A helix whose exposed face mixes long, charged side chains with glycine and valine poses an awkward chemical problem. A binder has to replace the water around the polar groups with partners of its own, while reaching down between them to cover the low, nonpolar spots. The DinB family protein from Rhodobacterales offered such a face, with a loop alongside, and the binder here was a nanobody (VHH). Every structure and every statement about binding below comes from computational prediction, not measurement.

Target sequence: MISVDYARTMARYNAWQNGWVAKAVQSMKPADVTKDRGAFFGSIFGTLNHLLWGDQMWLSRLADMPPPAGKITTAQDTAKHCKTVAQWAADRSRTDGQIRVWADGLRPIHLRGDLTWHSAVVDGPISQSMTMCIVTMFNHQIHHRGQVHAMLTAAGVKTADTDLPFMPDTV

Starting nanobody: QVQLQESGGGLVQAGGSLRLSCAVSGITVSDKNMYWYRQAPGKQRELVAIIGKAGFTYYADSAKGRFTISRDNTKNTVYLQMDNLKPEDTAVYYCNAYAGREDYWGQGTQVTVSS

Co-folded model of the target and the binder:
């Protein structure tokens, strides 16, 4: 129960938010980005890795994009998805662009019915409504970016606006 | 046997323009997302632009307002028009596509912008 305009707006929001997050973490010492802060994925970098991995996995299902590389045995393995901040930033930029062009190409007919994919967890097919899958990807982004925002502010790093109504028309 | 071949690079003075071409075989450019990347010496490869199968475009901040990605479906070719070039645009430029669960890369074309 979403519109194509919802998906386009959330794709813009995702890229807008990731832009300032990338600048923030690129300006930090590597040790501060990788420091274990007790988060579910340990560190700022671990959480950003898991989030990127999740977006790449959802895009592989939603838009026939490349799935994330590597073998994942547990969710915690996703915290090691990229080895460096530079690699993460490059892959985040590509993934944000992919989400944007995918969302821009959506039509109302693409929101109908179910998405079916192979689940390694159940070792077989799983199906869910298309709109539920799309909402899940964007909610997952917000959930984990909130964890990152909390760690950044606790570390004394200045953050940017997060409220959707303040998103510039030019993004 | 997907192949991508870039051309149109060269030496240009700052403020100048170049148009890069990516000739594609083995896939249809209108059916896939097509990408331009660049890599300067000693730097990580970075995204420049995307053109989606529906024709929508996305630009990295460094390219926005100066570069234009386009395609010609009859020639199965993707273009990158680069205007107002700066020395920091000096890099090898790569065309990229994902098809059949594989990433395909061209060999690259050198762009050098002198001051």
């Amino acid at each position: 129960m979403i519109s194509v305009d919802y998906a386009r707006t959330m794709a813009r929001y995702n890229a807008w938010q990731n832009g300032w997050v990338a600048k923030a973490v690129q300006s930090m010492k590597p040790a501060d980005v990788t420091k274990d802060r007790g988060a579910f994925f340990g560190s700022i970098f671990g959480t950003l890795n898991h989030l990127l991995w999740g977006d790449q996995m959802w895009l592989s299902r939603l838009a026939d994009m490349p799935p994330p590389a590597g073998k994942i045995t547990t969710a915690q393995d996703t915290a090691k998805h990229c080895k460096t901040v530079a690699q993460w930033a490059a892959d985040r930029s590509r993934t944000d662009g992919q989400i944007r062009v995918w969302a821009d190409g959506l039509r109302p007919i693409h929101l109908r019915g179910d998405l079916t994919w192979h689940s390694a967890v159940v070792d077989g097919p799983i199906s869910q409504s298309m709109t539920m899958c799309i909402v899940t990807m964007f909610n997952h982004q917000i959930h984990h970016r909130g964890q990152v925002h909390a760690m950044l502010t606790a570390a004394g790093v200045k953050t940017a606006d997060t409220d959707l109504p303040f998103m510039p028309d030019t993004v | 046997q997907v192949q991508l071949q870039e051309s149109g690079g060269g030496l240009v003075q700052a403020g100048g323009s170049l148009r890069l071409s990516c000739a594609v075989s083995g896939i249809t450019v209108s059916d896939k997302n097509m990408y331009w990347y660049r890599q300067a010496p000693g730097k990580q490869r970075e995204l420049v632009a995307i053109i989606g199968k529906a024709g929508f475009t996305y630009y990295a901040d460094s390219a926005k307002g100066r570069f234009t990605i386009s395609r010609d479906n009859t020639k199965n070719t993707v273009y990158l028009q680069m205007d107002n070039l700066k020395p920091e645009d000096t890099a090898v430029y790569y065309c990229n596509a994902y098809a059949g669960r594989e990433d395909y890369w061209g060999q690259g074309t050198q762009v050098t912008v002198s001051s």

Residues are numbered sequentially along each chain, without an antibody numbering scheme. Each candidate was made from, and compared with, the best design so far, called the template.

## Candidate 1: G52A + N96G + Y98L

In the starting nanobody, G52 in CDR2 grazed the target's V101, N96 in CDR3 grazed its R94, and Y98 in CDR3 lay against its loop residues M65 and P66. Changing all three was predicted to weaken binding greatly, and no reliable binding pose emerged. Crowding at 52 or lost contact in CDR3 could be responsible, but the edits could not be separated.

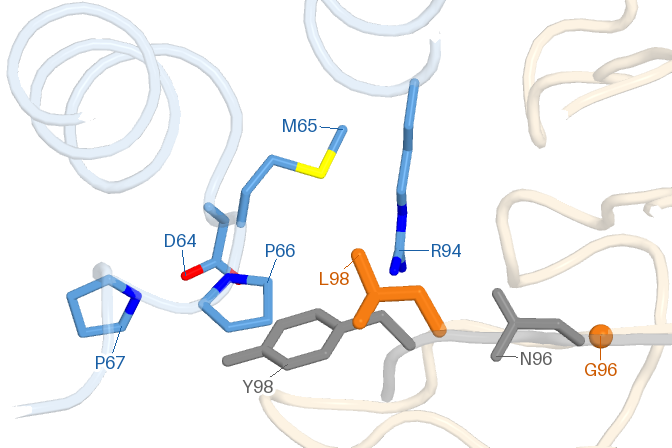
Y98L and N96G near target M65, P66 and R94, with old side chains in gray, new ones in orange and target residues in blue. Only one of the repeated predictions is pictured each time, with dashes for its possible hydrogen bonds; the text follows the consensus of the predictions, so the two can differ.

## Candidate 2: G52L

This time only G52, lightly touching the target's V101, was changed. Predicted binding was much weaker, and the nanobody could not be placed with confidence. Leucine next to valine sounds like a good hydrophobic match, but glycine may be what lets CDR2 approach the helix so closely.

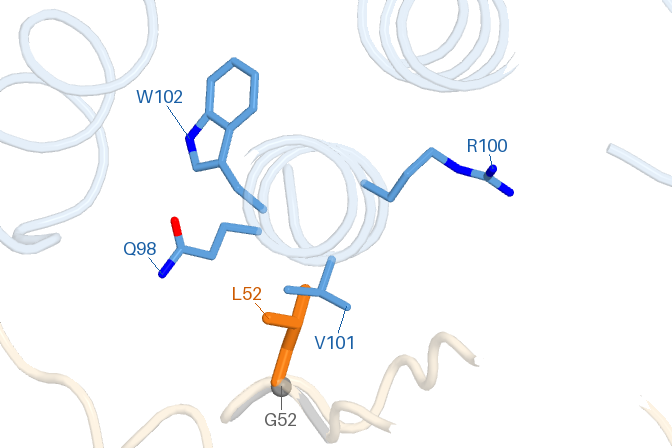
G52L laid onto the template's pose, near target Q98, R100, V101 and W102.

## Candidate 3: Y35Q

The binder's Y35, in CDR1, both rested against the target's Q98 and hydrogen-bonded to it. Glutamine here was predicted to weaken binding sharply, leaving the pose uncertain. It can form hydrogen bonds too, but probably lacks the reach and flat, rigid surface that let tyrosine do both jobs.

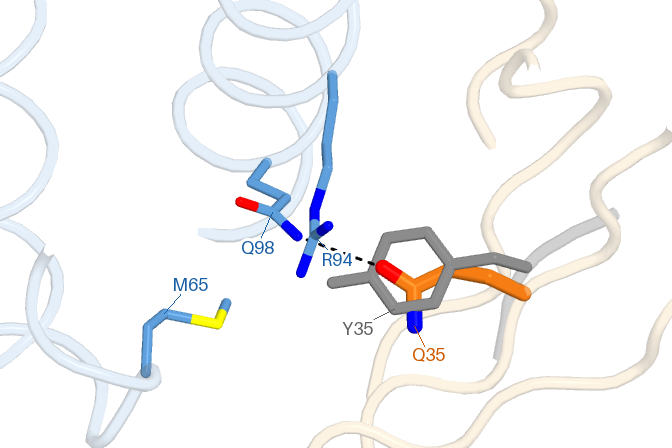
Y35Q with target M65, R94 and Q98.

## Candidate 4: Y58I

Y58 in CDR2 covered the target's G97 and R100. With isoleucine in its place, predicted binding fell steeply and no dependable complex formed. A flat ring can lie over the backbone that glycine leaves exposed and alongside an arginine, which a short, branched side chain likely cannot manage.

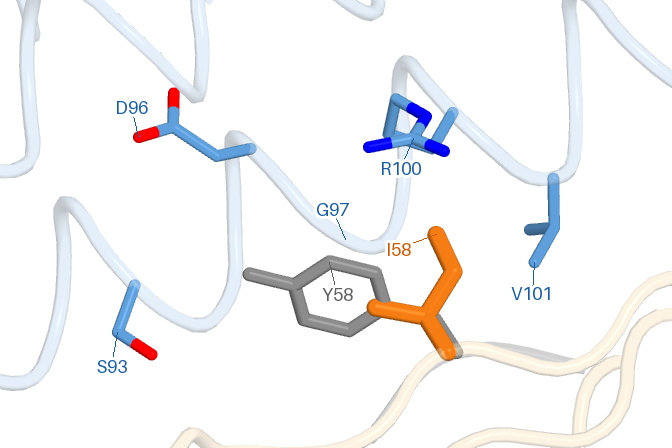
Y58I laid onto the template's pose, near target G97, R100 and V101.

## Candidate 5: A54S + F56A + G100S

The binder's F56, in CDR2, sat against the target's D104 and G105, while A54 in CDR2 and G100 in CDR3 had no consistent partner. Together, these edits were predicted to strengthen binding, and the candidate became the template.

A56 now nestled against the target's V101, S54 brushed V101 and G105, and S100 still had no steady contact. The framework residue Y37 stopped packing against target R94. Removing a bulky ring beside an aspartate may have let CDR2 settle better, though no single edit can take the credit.

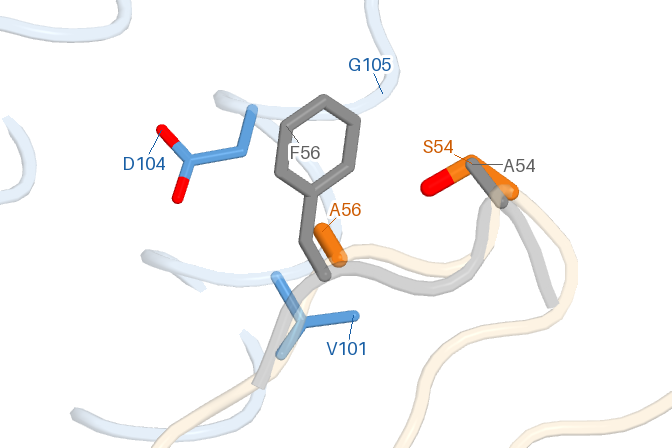
F56A and A54S beside target V101, D104 and G105.

## Candidate 6: N33S + I50S + S54W

In CDR1, N33 skimmed the target's M65 and V101. In CDR2, I50 pressed against target G97, Q98 and V101, and S54 lightly met V101 and G105. Predicted binding was far weaker for this combination, with no trustworthy pose. Serine at 50 would strip away hydrophobic contact and tryptophan at 54 might crowd the helix, but neither was isolated.

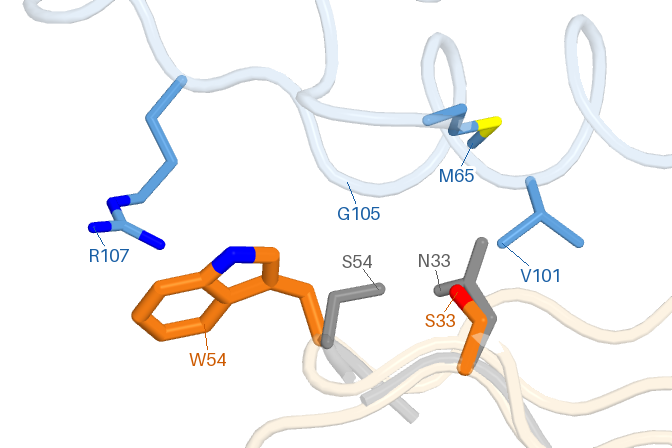
S54W and N33S laid onto the template's pose, near target M65, V101, G105 and R107.

## Candidate 7: I50Y + S54T + Y58K

These CDR2 edits replaced I50, over target G97, Q98 and V101; S54, at the edge of V101 and G105; and Y58, over G97 and R100. The set was predicted to weaken binding severely, and its placement was unresolved. Lysine would put a positive charge near the target's R100, and tyrosine might overfill position 50. Either could have contributed.

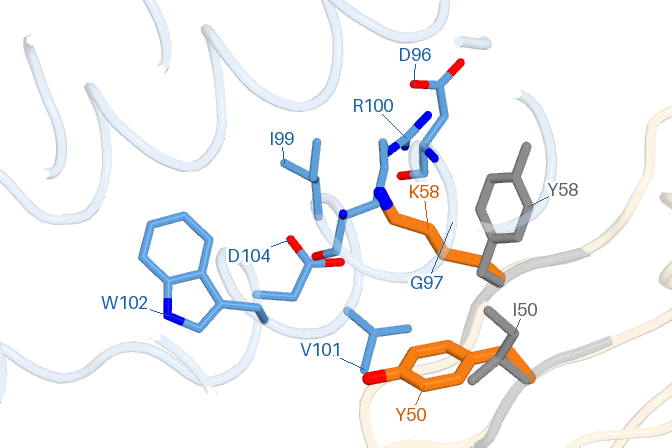
I50Y and Y58K laid onto the template's pose, near target G97, R100, V101 and D104.

## Candidate 8: Y35E + G52T + Y58F

Here the binder's Y35 had been hydrogen-bonded to target Q98, G52 just reached V101, and Y58 lay across G97 and R100. The result was much weaker predicted binding and no settled pose. Positions 35 and 52 had each already proved sensitive alone, so this said little about the milder Y58F.

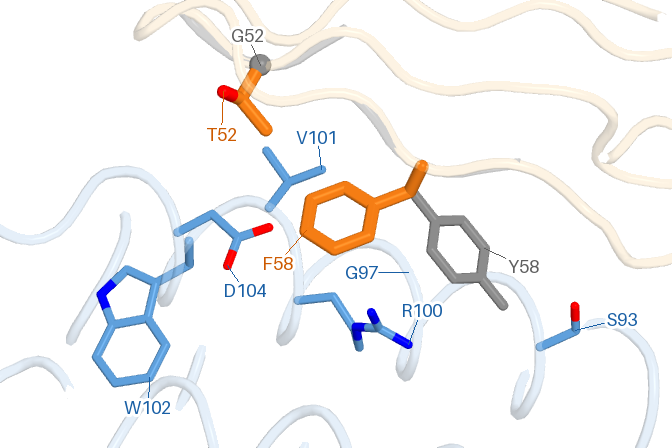
Y58F and G52T laid onto the template's pose, near target G97, R100 and V101.

## Candidate 9: E102G

E102 in CDR3 made no lasting contact with the target. Replacing it with glycine was predicted to strengthen binding, and the edit was carried into the template.

G102 made no steady contact either, but other residues gained some. The binder's S100 formed a backbone-to-backbone hydrogen bond with target D64, Y98 leaned on R94, and A56 reached D104. Glycine may have allowed CDR3 to bend toward the target's loop, and removing a negative charge could also have eased the approach to D64.

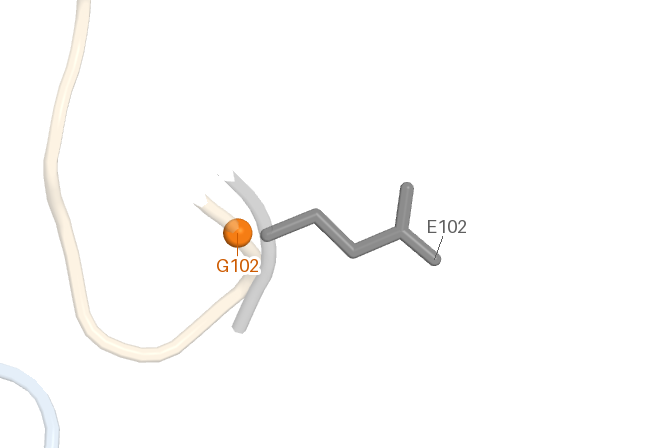
E102G, with no target residue close enough to be drawn.

## Candidate 10: I50Y

In the new template, the binder's I50 rested on target G97 and V101. Tyrosine alone made predicted binding far weaker, and the model found no convincing arrangement. The larger ring probably did not fit the space against the helix, which could also account for candidate 7.

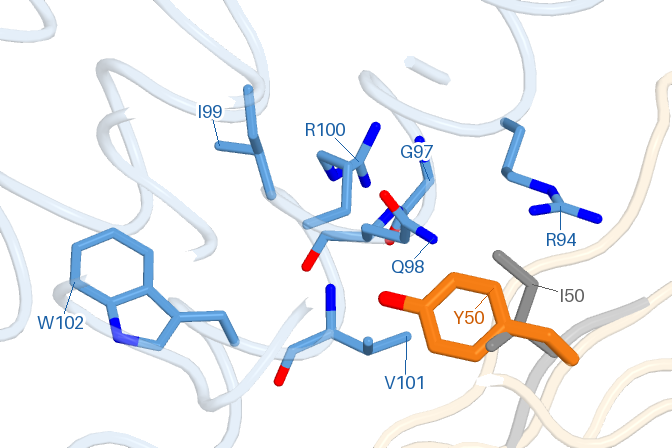
I50Y laid onto the template's pose, near target G97, Q98 and V101.

## Candidate 11: S54L

The binder's S54 made only glancing contact with target V101 and G105. Leucine was predicted to weaken binding. It did sit against G105, but the binder's Y37 lost its hydrogen bond to target R94. The added bulk may have shifted the nanobody, gaining contact at the rim at the expense of a polar anchor.

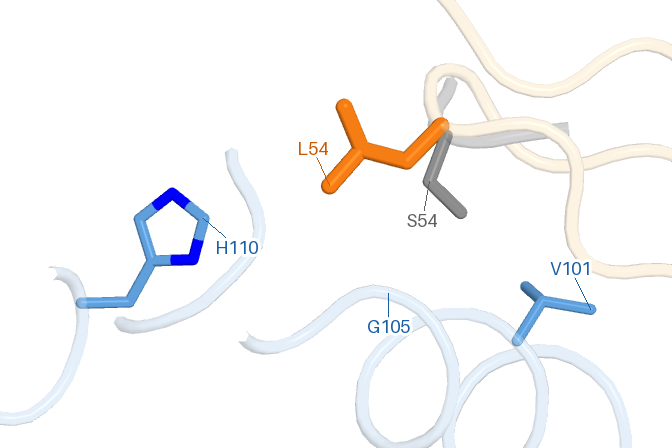
S54L with target V101, G105 and H110.

## Candidate 12: S100G

By now S100 in CDR3 lay against the target's D64 and hydrogen-bonded to it, including backbone to backbone. Predicted binding was weaker when it reverted to glycine. G100 held no steady contact, and the bond between binder Y37 and target R94 disappeared again. A side chain here may help keep the loop ordered, especially with another glycine at 102.

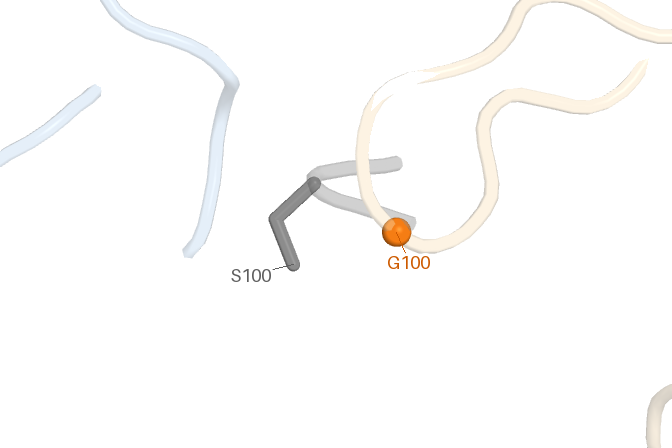
S100G, with the template laid onto the new pose and no target residue close enough to be drawn.

## Candidate 13: I50V

This edit trimmed a single carbon from the binder's I50, which covered target G97 and V101. It was predicted to weaken binding drastically, with no credible pose remaining. Since both a larger and a smaller side chain fared badly, the position appeared to need a close match in shape as well as hydrophobicity.

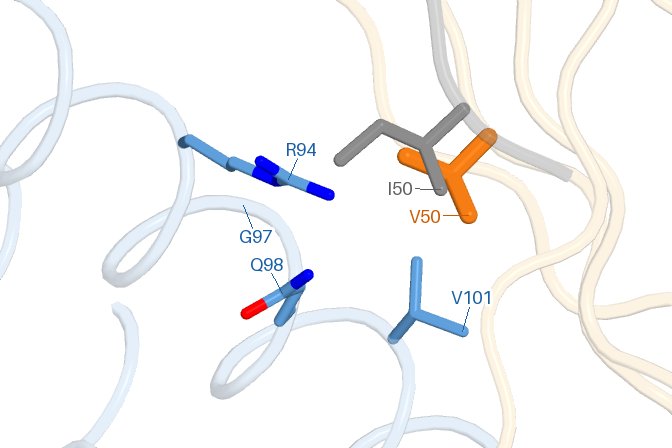
I50V with target R94, G97, Q98 and V101.

## Candidate 14: Y98Q

The ring of the binder's Y98 lay against target P66 and R94. Glutamine gave stronger predicted binding, and this candidate became the template.

The new side chain kept the contact with P66. The binder's Y35 now packed against target R94, and its D103 regained the salt bridge to R94 seen at the start, while S100 gave up its hydrogen bonds to D64. A slimmer, polar residue may have freed the arginine to engage these partners, apparently a worthwhile exchange.

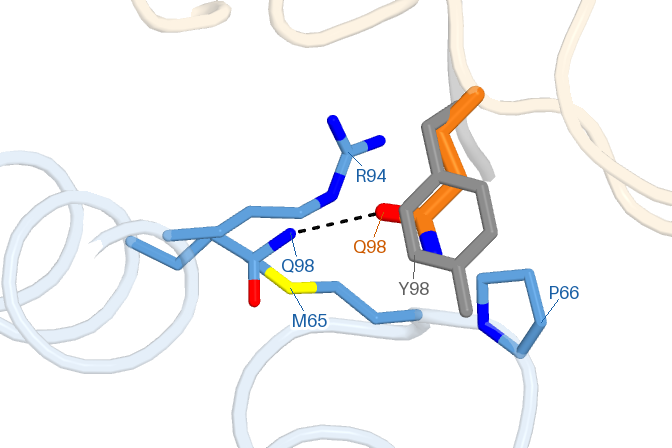
Y98Q among target M65, P66, R94 and Q98.

## Candidate 15: Y35W + N96L + S100A

The binder's Y35 now touched target R94 while still bonding to target Q98. N96 hydrogen-bonded to R94, and S100 just grazed P66. These edits were predicted to weaken binding substantially, and the pose became unreliable. Leucine cannot offer asparagine's hydrogen bond, and tryptophan is bulkier than tyrosine and lacks its hydroxyl, though their separate effects are unknown.

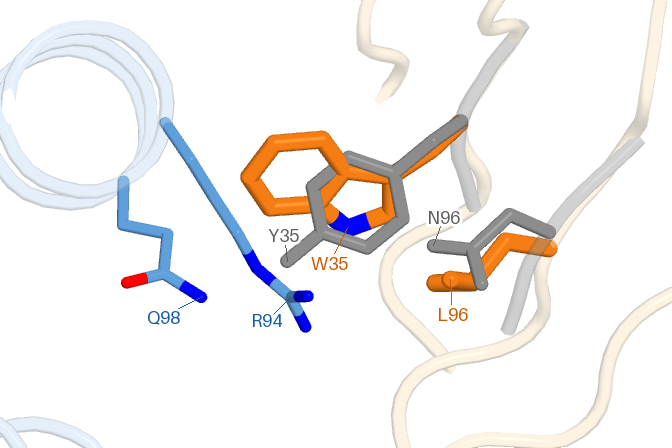
Y35W and N96L beside target R94 and Q98.

## Candidate 16: Y35K + S54D + Y58F

This candidate altered Y35, the partner of target R94 and Q98; S54, on the fringe of V101 and G105; and Y58, over G97 and R100. Predicted binding dropped heavily, without a well-defined complex. Lysine near the target's R94 would invite repulsion, consistent with the poor showing of every candidate that replaced Y35. Y58F again could not be judged separately.

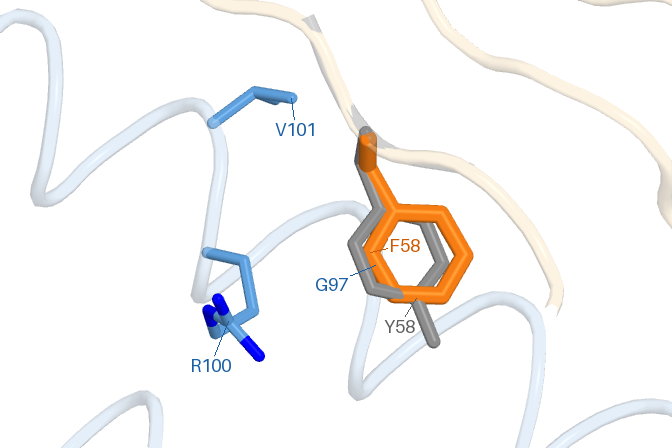
Y58F laid onto the template's pose, near target G97, R100 and V101.

## Candidate 17: S100N

The binder's S100 had only a faint contact with target P66. Asparagine left predicted binding about the same, so the template kept serine. N100 touched P66 just as lightly, suggesting that this position had room for either small polar residue.

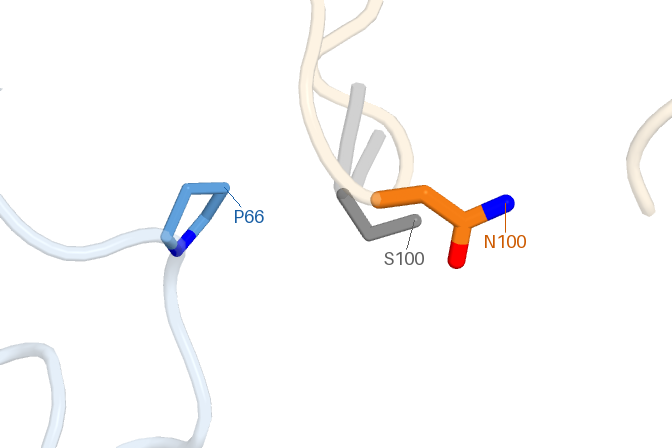
S100N next to target P66.

## What this target wants from a binder

The best design was candidate 14, which carried A54S + F56A + Y98Q + G100S + E102G. Its modelled interface was confident, and its predicted binding was far stronger than that of the starting nanobody.

Final nanobody: QVQLQESGGGLVQAGGSLRLSCAVSGITVSDKNMYWYRQAPGKQRELVAIIGKSGATYYADSAKGRFTISRDNTKNTVYLQMDNLKPEDTAVYYCNAQASRGDYWGQGTQVTVSS

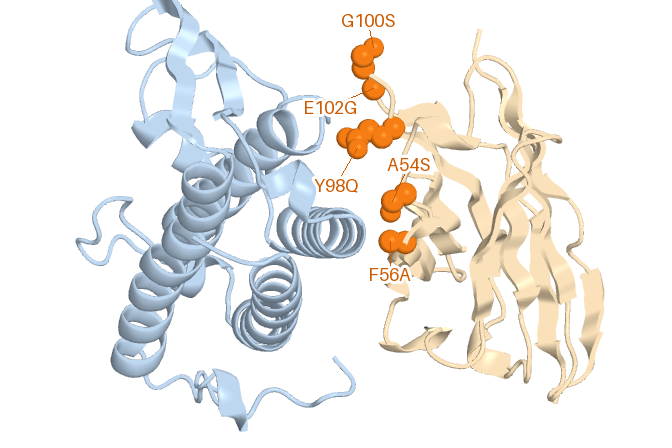
The final complex, with the target in pale blue, the binder in pale orange and side chains that differ from the start as orange spheres.

The predictions favored a closely fitted cover for the target's G97, R100 and V101: isoleucine at binder position 50, tyrosine at 58 and glycine at 52. They also favored tyrosine at 35, which combined packing with a hydrogen bond to target Q98. Single substitutions at each of these positions were very costly.

The target's R94 was the polar center, hydrogen-bonded by the binder's Y37 and N96 and salt-bridged by D103, although none of those three was edited alone. The binder's framework K64, never varied, added a hydrogen bond to the backbone of target T170.

Around this core, the predictions favored modest side chains: serine at 54 and alanine at 56, which arrived together, glutamine at 98 against target P66, serine or asparagine at 100, and glycine at 102. They argued against resizing I50, giving up the rings at 35 and 58, adding bulk at 52 or 54, and leaving position 100 without a side chain.